Computed design of an antibody Fv against a helix-turn-helix regulator

Target, a helix-turn-helix transcriptional regulator from Rhodobacterales (possibly one domain of it): MDIPSARQIIAARALLGINQEKMAEGSGVAIATIRRFEASGSQAKAEVSYRVSTMLKLISFLESRGIQFLFEEDAVGVKLNK

Starting binder, an antibody Fv, heavy chain variable domain then light: VH: QVQLVQSGAEVKKPGASVKVSCKASGYTHYVLMISWVRQAPGQGLEWMGVIIGGDLTEYAQKLQGRVTMTTDTSTSTAYMELRSLRSDDTAVYYCARILQMGMGVWGQGTTVTVSS VL: DIQMTQSPSSLSASVGDRVTITCRASEDISYHLSWYQQKPGKAPKLLIYAADSLQTGVPSRFSGSGSGTDFTLTISSLQPEDFATYYCQQFHNGITFGQGTKLEIK

Computed backbone of the complex, before any changes:
């Protein structure tokens, strides 16, 4: 599955050194939505519709800041390309 | 550099289905986010849907129930299938890759003609 | 759904003219707007993303401005290759295109 998890998003934000508020400002995603998404690591995938819009904005922003999400056979990760 | 190459033109009868492919090539260290957009003759651009990472999809409400978008990550190919075709589905179908908050790379387009 | 309304629907202009095309959203879309150019028989080409950011390789005579509901694409000095149809597109919630603005030679 080549969709970043909530934990990969948290790791990406940490690599950039930004808090949820700065990620909300940069991505254009509401802060409450970011908080729910990042808290949802073990929750069911019932909120599909806003997840697409949220994922588009978050991925686009994070990748524009140099984040690369990694999906390997036995590992997932995040790196920052400087 | 990223390129999108689409499958060739199709001629279909009403009631049939069409499946258009869109192969991504070039350097791609970004999450695969593919939007599908169609354009009827002489008309504007109409968004059809988007697929992120192979699984997460959203379709235009008008097309919900008739369209399926999939990917094959091993070949970096996206697919759009439109079922129960009607004459007003005659259009050029584009795939586009979403990069940096825009559809930055577009396929060449696939003409689908639906006629009796 | 968020509706995007472009003005004008068509426009005639001469080489060297300054051209302005507007796009109005039915609700606040922040800066989640992009502009595309399309020539007959060709795929659209991204010009501006995030309301005002110029895509790599696009000439600097193109600029975008606006936020919220009102957005503008400006071509500062029209060139022969700029005669095309222009679309705005939002991705704030779902994805919607404007109806297009056809720019023709006078």
């Amino acid at each position: 599955m080549d969709i970043p998890s909530a934990r990969q998003i948290i790791a990406a934000r940490a690599l950039l050194g930004i808090n949820q508020e700065k990620m909300a400002e940069g991505s254009g995603v509401a802060i409450a939505t970011i908080r729910r998404f990042e808290a949802s690591g073990s929750q069911a995938k019932a909120e599909v519709s806003y997840r697409v819009s949220t994922m588009l904005k978050l991925i686009s922003f994070l990748e524009s800041r140099g984040i690369q999400f990694l999906f390997e056979e036995d590992a997932v990760g995040v790196k920052l390309n400087k | 550099q990223v390129q999108l190459v689409q499958s060739g033109a199709e001629v279909k009868k009403p009631g049939a289905s069409v499946k258009v492919s869109c192969k991504a090539s070039g350097y791609t260290h970004y999450v695969l986010m593919i939007s599908w957009v169609r354009q009827a003759p002489g008309q504007g651009l109409e968004w059809m849907g988007v697929i992120i990472g192979g699984d997460l999809t959203e379709y235009a409400q008008k097309l919900q129930g008739r369209v399926t978008m999939t990917t094959d990550t091993s070949t970096s190919t996206a697919y759009m299938e439109l079922r129960s075709l009607r004459s007003d589905d005659t259009a050029v179908y584009y795939c586009a890759r979403i990069l940096q908050m825009g559809m930055g790379v577009w396929g060449q387009g696939t003409t689908v003609t639906v006629s009796s | 759904d968020i509706q995007m309304t472009q003005s004008p629907s068509s426009l005639s202009a001469s080489v060297g003219d300054r051209v302005t095309i507007t796009c109005r959203a039915s609700e606040d879309i922040s800066y989640h707007l992009s502009w595309y150019q399309q020539k007959p028989g060709k795929a659209p080409k991204l010009l501006i993303y995030a309301a005002d950011s110029l895509q790599t390789g696009v000439p600097s005579r193109f600029s975008g401005s606006g936020s919220g509901t009102d957005f503008t694409l400006t071509i500062s000095s029209l060139q022969p290759e700029d005669f095309a149809t222009y679309y705005c597109q939002q991705f704030h919630n779902g994805i919607t295109f404007g109806q297009g603005t056809k720019l023709e030679i006078k």

Proteins of this family typically bind DNA. We number residues sequentially along each chain, and mark binder residues H: (heavy) or L: (light); residues without a prefix belong to the target. Nobody has measured binding here: the structures and the effects of mutations are all outputs of a prediction model.

The site is formed mainly by helices, with Glu25 to Ser27 on one side and a long stretch from Val52 to Ser64 on the other. Strand residues Gln68, Phe69 and Phe71 and loop residues Asp2, Ile3, Pro4, Gly28 and Tyr50 complete it. It mixes greasy surface (Ile3, Pro4, Val52, Met55, Leu56, Ile59, Phe69) with charged groups, notably Lys57 and Glu63.

In the starting model, H:Val31 in CDR-H1 sits against Pro4, Ile59 and Phe69, and its backbone hydrogen-bonds to Glu63. H:Ile52 in CDR-H2 covers Met55 and Leu56. The light chain works around Gly26 to Gly28 and Lys57. Each step below mutates the parent sequence, the best design so far, and a mutation is carried forward only if the prediction improves.

The first step is L:asparagine 93 to arginine, in CDR-L3. This variant shows unchanged predicted binding to the target, so the parent sequence stays. Asparagine only grazes Ser53, and arginine does the same. The position appears to lie at the rim, where a longer, charged side chain finds no new partner.

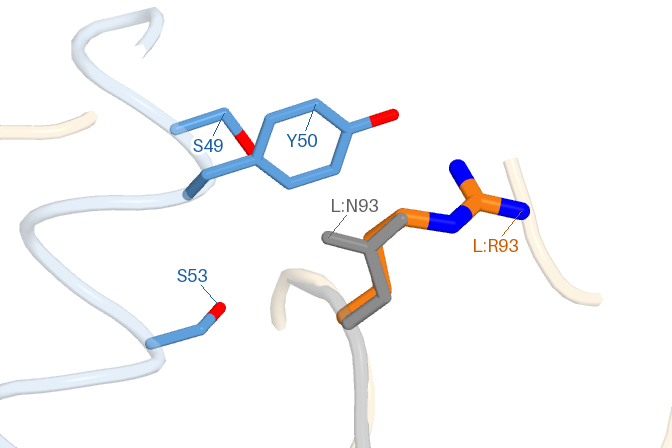
L:asparagine 93 to arginine, with the old side chain in gray, the new one in orange and target residues Ser49, Tyr50 and Ser53 in blue. The close-ups each come from a single predicted structure, whose polar contacts are dashed; some don't hold up in repeat predictions, and the text doesn't count them.

Next comes H:isoleucine 52 to glutamate, in CDR-H2. The mutation is predicted to make the binder bind the target far worse, and it is dropped. The isoleucine lies against Met55 and Leu56; with glutamate, the model no longer settles on a reliable placement. A likely reason is that a negative charge is poorly suited to this greasy patch.

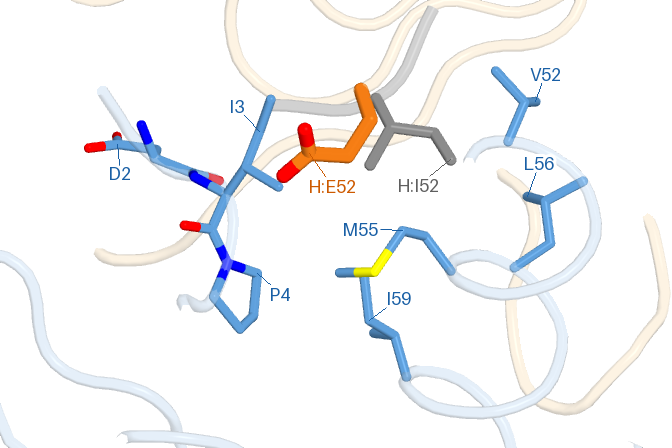
H:isoleucine 52 to glutamate, laid onto the earlier design's pose, near target residues Val52, Met55, Leu56 and Ile59.

The third step combines H:valine 31 to tyrosine, H:valine 50 to isoleucine and H:glycine 53 to glutamate. Predicted binding deteriorates sharply versus the parent sequence, which is kept. H:Val31 has its greasy contacts and backbone bond to Glu63, whereas H:Val50 and H:Gly53 only skim Val52 and the Asp2–Ile3 loop. None of the three replacements is placed reliably. Glutamate near Asp2 may bring like charges together, but the mutations cannot be separated here.

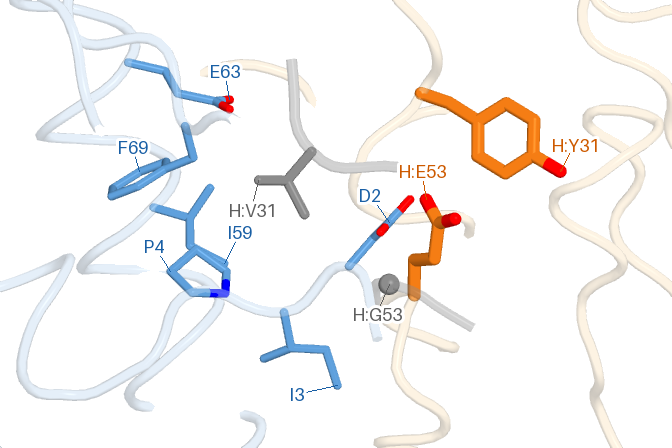
H:valine 31 to tyrosine and H:glycine 53 to glutamate, laid onto the earlier design's pose, near target residues Asp2, Ile3, Pro4, Ile59, Glu63 and Phe69.

The fourth step pairs H:isoleucine 52 to leucine with L:histidine 92 to glutamine. The double variant is likely, by prediction, to bind about as well as the parent sequence, so nothing is carried forward. Leucine keeps Met55 and Leu56 and adds Val52. At L:92 the backbone keeps its bond to Lys57 but loses the one to Ser53, and L:His32 no longer rests on Lys57. Leucine is as greasy as isoleucine and similar in size, which may be why the patch accepts it.

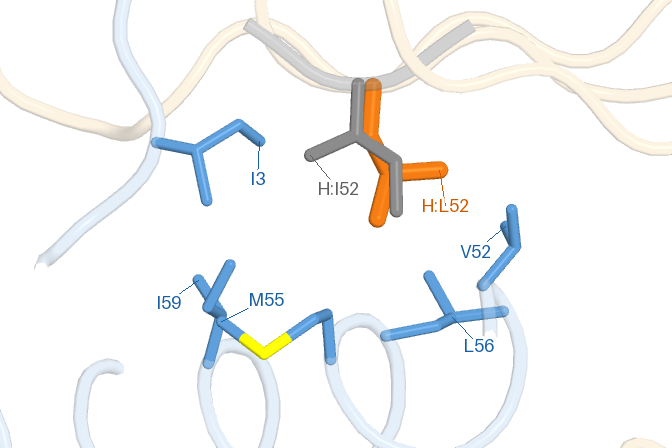
H:isoleucine 52 to leucine, near target residues Ile3, Val52, Met55, Leu56 and Ile59.

The fifth step joins H:valine 31 to alanine and H:valine 50 to tryptophan. Predicted classification: strongly affinity-reducing. The parent sequence stays, and neither new residue is placed with confidence. Alanine may be too small to fill the space beside Pro4, Ile59 and Phe69, while tryptophan is a large addition at a position that had only skimmed Val52. The pair does not tell us which matters more.

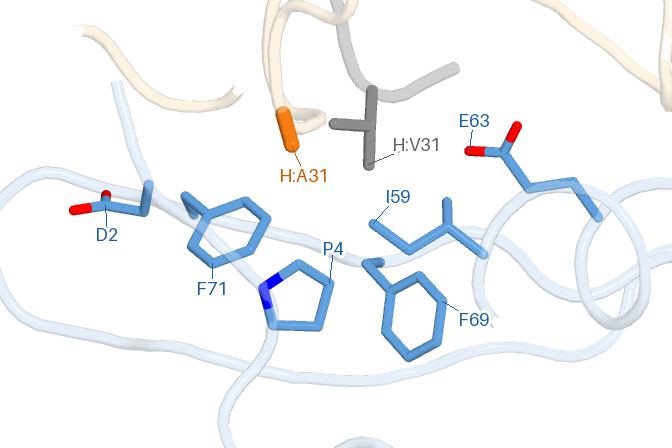
H:valine 31 to alanine, near target residues Asp2, Pro4, Ile59, Glu63, Phe69 and Phe71.

The sixth step is a single mutation, L:tyrosine 31 to phenylalanine, in CDR-L1. This variant shows improved predicted binding to the target and becomes the parent sequence. The tyrosine side chain hydrogen-bonds to the backbone of Gly26; phenylalanine gives that up and lies against Ser27 and Gly28 instead. The closer packing of the ring plausibly outweighs the lost bond.

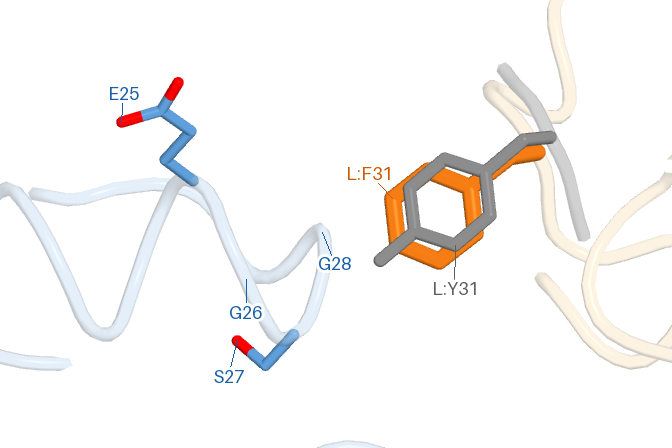
L:tyrosine 31 to phenylalanine, near target residues Glu25, Gly26, Ser27 and Gly28.

The seventh step combines H:methionine 33 to isoleucine, in CDR-H1, with L:histidine 92 to aspartate. Together they are predicted to make the binder bind the target better, and both are carried forward. Isoleucine keeps Leu56 but loses Ile59. Aspartate keeps the backbone bond to Lys57 and adds a salt bridge to it. Elsewhere H:Leu56 gains Tyr50, and L:Phe91 lets go of Lys57. Opposite charges pairing at Lys57 is a plausible source of the gain, though the two mutations share the credit.

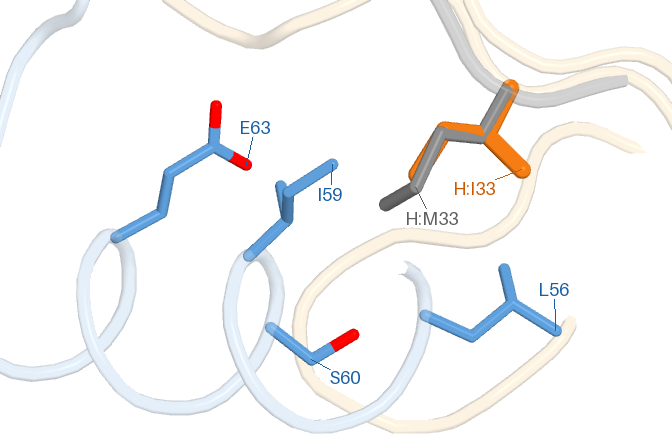
H:methionine 33 to isoleucine, near target residues Leu56, Ile59, Ser60 and Glu63.

The eighth step tests H:valine 31 to arginine alone. Predicted binding deteriorates sharply versus the parent sequence, which stays. Arginine reaches Asp2, but the contacts with Pro4, Ile59 and Phe69 and the backbone bond to Glu63 all vanish. H:Tyr30 gains Gln68 while H:His29 loses it, and H:Leu56 loses Tyr50. One contact with an acidic residue apparently does not repay the loss of a greasy anchor.

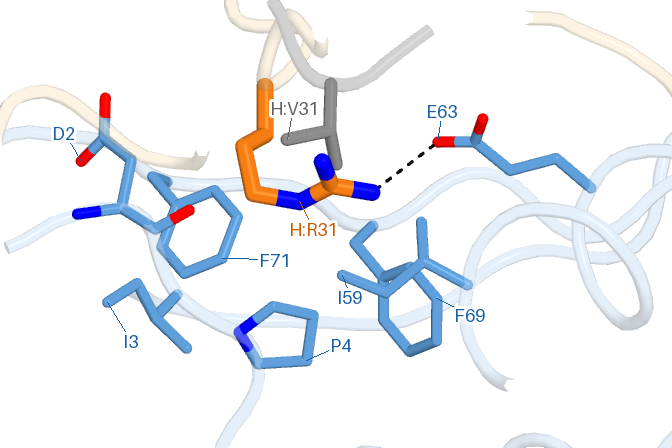
H:valine 31 to arginine, near target residues Asp2, Ile3, Pro4, Ile59, Glu63, Phe69 and Phe71.

The ninth step pairs H:tyrosine 30 to histidine with L:phenylalanine 91 to tryptophan. The double variant is likely, by prediction, to bind more avidly than the parent sequence, and it replaces it. Histidine keeps the tyrosine's contact with Glu63 and adds a hydrogen bond. Tryptophan covers Leu56 and Lys57, where phenylalanine had only grazed Lys57. Better polar pairing and a larger aromatic surface may both help; their shares are unknown.

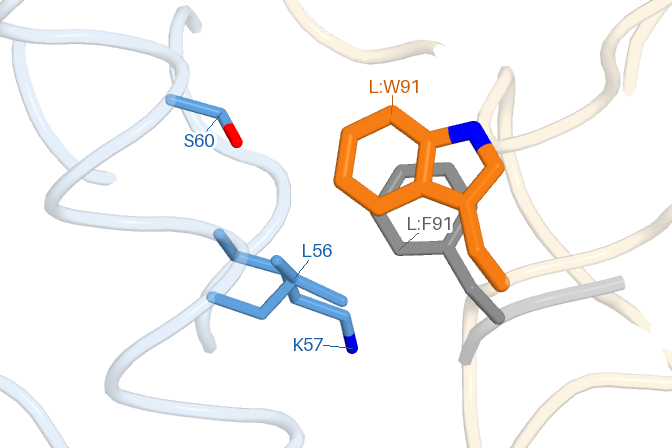
L:phenylalanine 91 to tryptophan, near target residues Leu56, Lys57 and Ser60.

The tenth step joins H:isoleucine 52 to phenylalanine and L:aspartate 92 to glutamate. Predicted classification: strongly affinity-reducing. The parent sequence stays. Glutamate preserves both the backbone bond and the salt bridge to Lys57, so suspicion falls on phenylalanine, without proof. It trades Val52 and Leu56 for Ile3, Met55 and Ile59, and H:Gln100 newly meets Ser64. The contacts alone do not explain so large a drop; the ring may simply be too bulky.

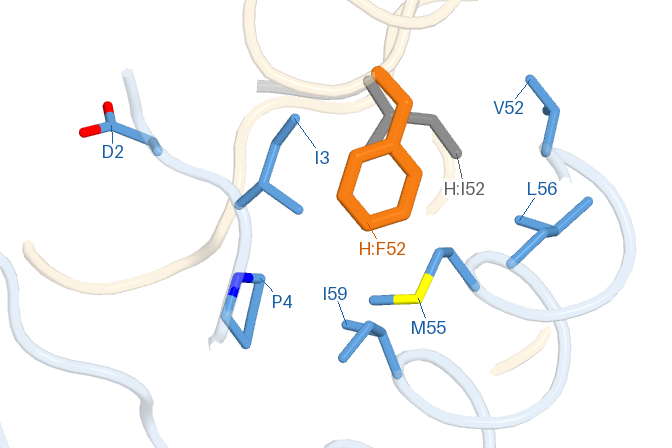
H:isoleucine 52 to phenylalanine, near target residues Asp2, Ile3, Pro4, Val52, Met55, Leu56 and Ile59.

The eleventh step combines H:glycine 54 to serine, in CDR-H2, with H:glutamine 100 to leucine and H:methionine 101 to glycine, in CDR-H3. This variant shows improved predicted binding to the target, and all three mutations are carried forward. Serine hydrogen-bonds to Asp2, where glycine had only skimmed Met1. Leucine meets Glu63 and Ser64, where glutamine had no steady contact. Glycine gives up methionine's contacts with Ser60 and Phe61, but its backbone bonds to Ser60. H:Ile52 also regains Met55. New polar and packing contacts probably contribute jointly.

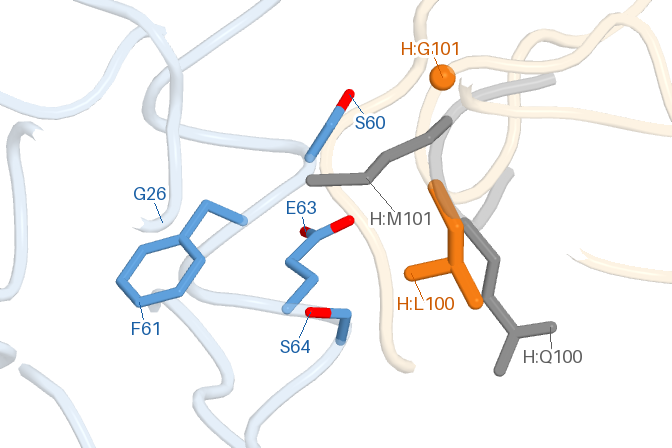
H:methionine 101 to glycine and H:glutamine 100 to leucine, near target residues Gly26, Ser60, Phe61, Glu63 and Ser64.

The twelfth step pairs H:valine 31 to tryptophan with H:glycine 53 to lysine. Together they are predicted to make the binder bind the target far worse, and they are dropped. Tryptophan rests on Phe71 but loses all of valine's contacts, including the bond to Glu63. Lysine meets Asp2, and H:Ile52 gains Ile3, while H:Ile98 loses Leu56 and L:Phe31 loses Gly28. Tryptophan is probably too large for valine's place.

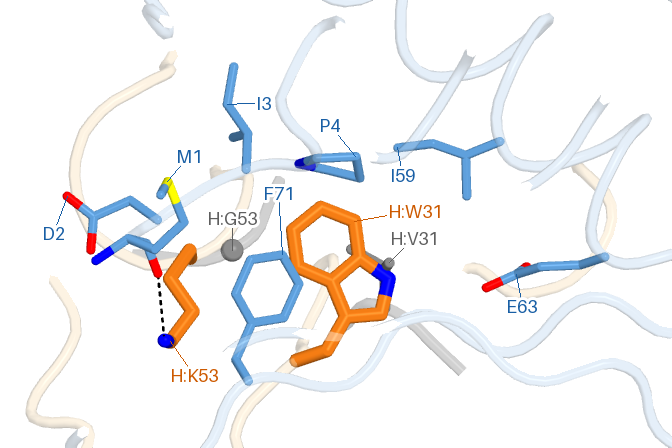
H:valine 31 to tryptophan and H:glycine 53 to lysine, near target residues Met1, Asp2, Ile3, Pro4, Ile59, Glu63 and Phe71.

The thirteenth step joins H:glycine 101 to threonine and L:asparagine 93 to serine. Predicted binding deteriorates versus the parent sequence, plainly though not drastically, and the parent stays. Threonine only grazes Ser60, and the backbone bond there is gone. Serine loses asparagine's slight touch on Ser53, and H:Ile33 loses Ile59. The added side chain at H:101 may hinder the backbone's approach.

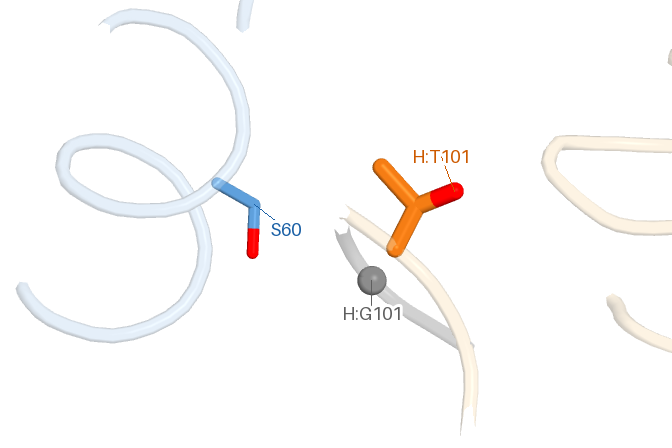
H:glycine 101 to threonine, near target residue Ser60.

The fourteenth step brings H:threonine 57 to leucine, L:histidine 32 to glutamine and L:tryptophan 91 to glutamine. The triple variant is likely, by prediction, to bind far less avidly than the parent sequence, which is kept. H:57 skims Val52 either way. L:His32 had bonded to the backbone of Ser27 and rested on Gly28 and Lys57; glutamine merely brushes Lys57. At L:91, glutamine only grazes Leu56. H:Leu100 shifts from Glu63 and Ser64 to Ser27 and Lys57, H:Leu99 meets Ser60, and H:Gly101 loses its bond there. Losing two aromatic side chains beside Lys57 is a plausible cause.

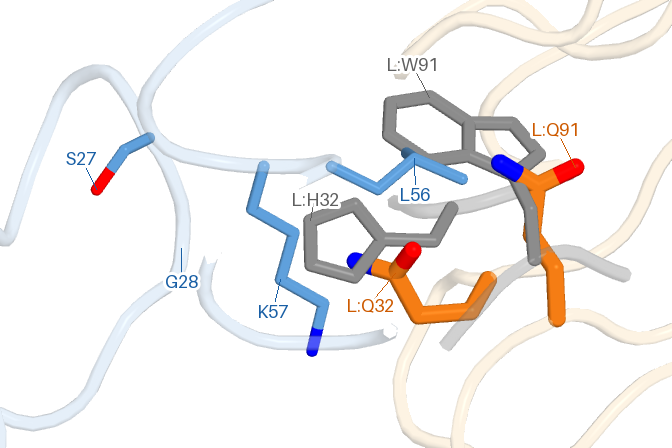
L:histidine 32 to glutamine and L:tryptophan 91 to glutamine, near target residues Ser27, Gly28, Leu56 and Lys57.

The fifteenth step combines H:histidine 29 to tyrosine, H:valine 31 to phenylalanine and H:isoleucine 52 to methionine. Predicted classification: strongly affinity-reducing. The parent sequence stays. Tyrosine still touches Gln68 but loses histidine's hydrogen bond. Phenylalanine keeps Pro4 and Ile59 and gains Ile3 and Phe71, yet loses Phe69 and the backbone bond to Glu63. Methionine keeps Val52 and Met55 and adds Leu56. With so much greasy contact retained, the contacts give only a partial explanation; the larger ring at H:31 may disturb the fit.

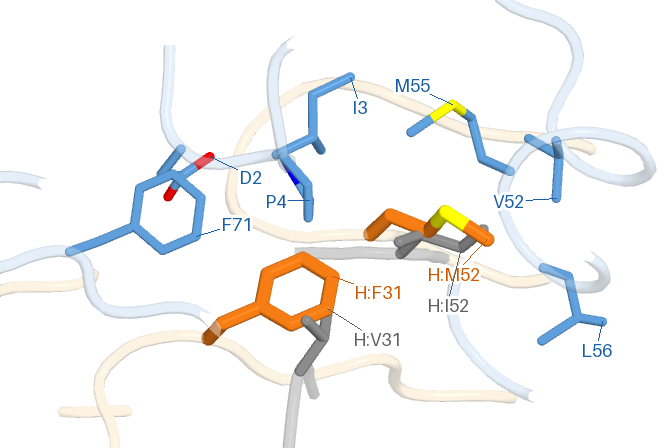
H:valine 31 to phenylalanine and H:isoleucine 52 to methionine, near target residues Asp2, Ile3, Pro4, Val52, Met55, Leu56 and Phe71.

The sixteenth step pairs H:valine 31 to asparagine with L:asparagine 93 to leucine. The double variant shows greatly reduced predicted binding to the target and is dropped. Asparagine touches only Phe71, losing valine's contacts and its bond to Glu63; L:93 still just grazes Ser53. H:His30 gains Gln68 and H:Asp55 forms a salt bridge with Lys45, but H:His29 loses Gln68, H:Ile52 loses Met55 and L:Phe31 loses Gly28. A polar side chain probably suits this greasy spot poorly.

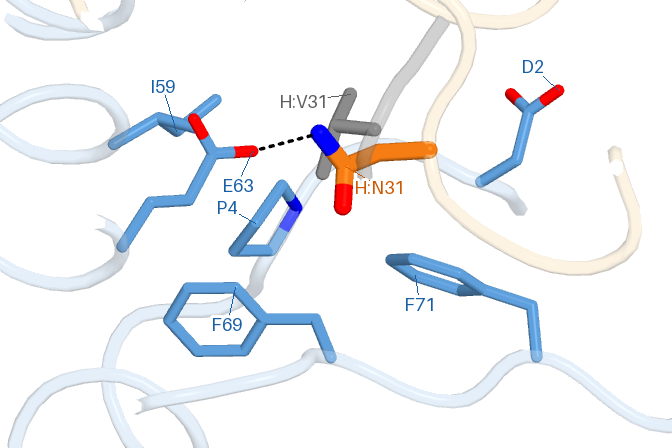
H:valine 31 to asparagine, near target residues Asp2, Pro4, Ile59, Glu63, Phe69 and Phe71.

The seventeenth step joins H:glutamate 58 to proline and L:aspartate 92 to tryptophan. Together they are predicted to make the binder bind the target far worse, and the parent sequence stays. Proline keeps Val52 and adds Val48. Tryptophan keeps the backbone bond to Lys57 and rests on it and Gly28, but the salt bridge is lost. New contacts appear at Ile3, Ser49 and Ser53, while H:Ile52 loses Met55 and L:Phe31 loses Ser27 and Gly28. Losing the charge pair may matter, though either mutation could be responsible.

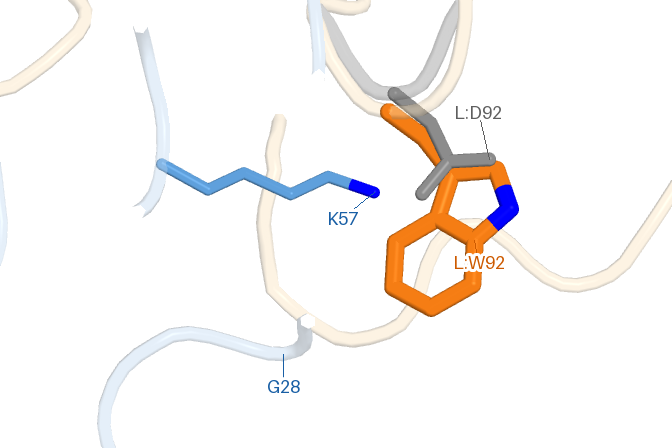
L:aspartate 92 to tryptophan, near target residues Gly28 and Lys57.

The best design is therefore the parent sequence left by the eleventh step, predicted to bind far better than the starting binder: VH: QVQLVQSGAEVKKPGASVKVSCKASGYTHHVLIISWVRQAPGQGLEWMGVIIGSDLTEYAQKLQGRVTMTTDTSTSTAYMELRSLRSDDTAVYYCARILLGGMGVWGQGTTVTVSS VL: DIQMTQSPSSLSASVGDRVTITCRASEDISFHLSWYQQKPGKAPKLLIYAADSLQTGVPSRFSGSGSGTDFTLTISSLQPEDFATYYCQQWDNGITFGQGTKLEIK

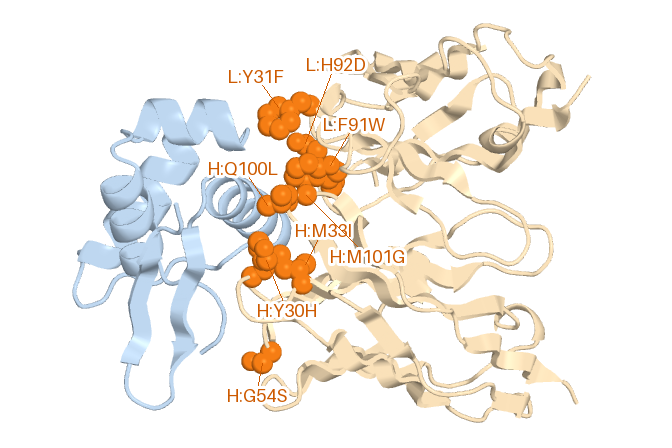
The whole final complex, with the target in pale blue, the binder in pale orange and the side chains that differ from the start as orange spheres.

What does this target want from a binder, as far as the predictions go? At H:31 they favor valine: every replacement tried, whether small, polar, charged or aromatic, is predicted to be far worse, although only arginine was tested alone. The spot seems to need a compact, greasy side chain against Pro4, Ile59 and Phe69, with the backbone bonded to Glu63. At H:52 they favor isoleucine, with leucine apparently tolerated; glutamate is clearly disfavored, and phenylalanine and methionine appear only in losing combinations.

Around Lys57, the predictions favor an acid at L:92 and aromatic residues at L:32 and L:91, though these rest on combined mutations. Phenylalanine at L:31, tested alone, is favored over tyrosine beside Ser27 and Gly28. In the heavy chain, histidine at H:30 facing Glu63, serine at H:54 near Asp2, leucine at H:100 and glycine at H:101 all arrived in winning combinations, so their separate worth is unproven. L:93 looks like a rim position with little to offer: arginine there changes nothing. Above all, the predictions advise against trading the greasy anchors at H:31 and H:52 for charge or bulk, even when the new side chain finds contacts of its own.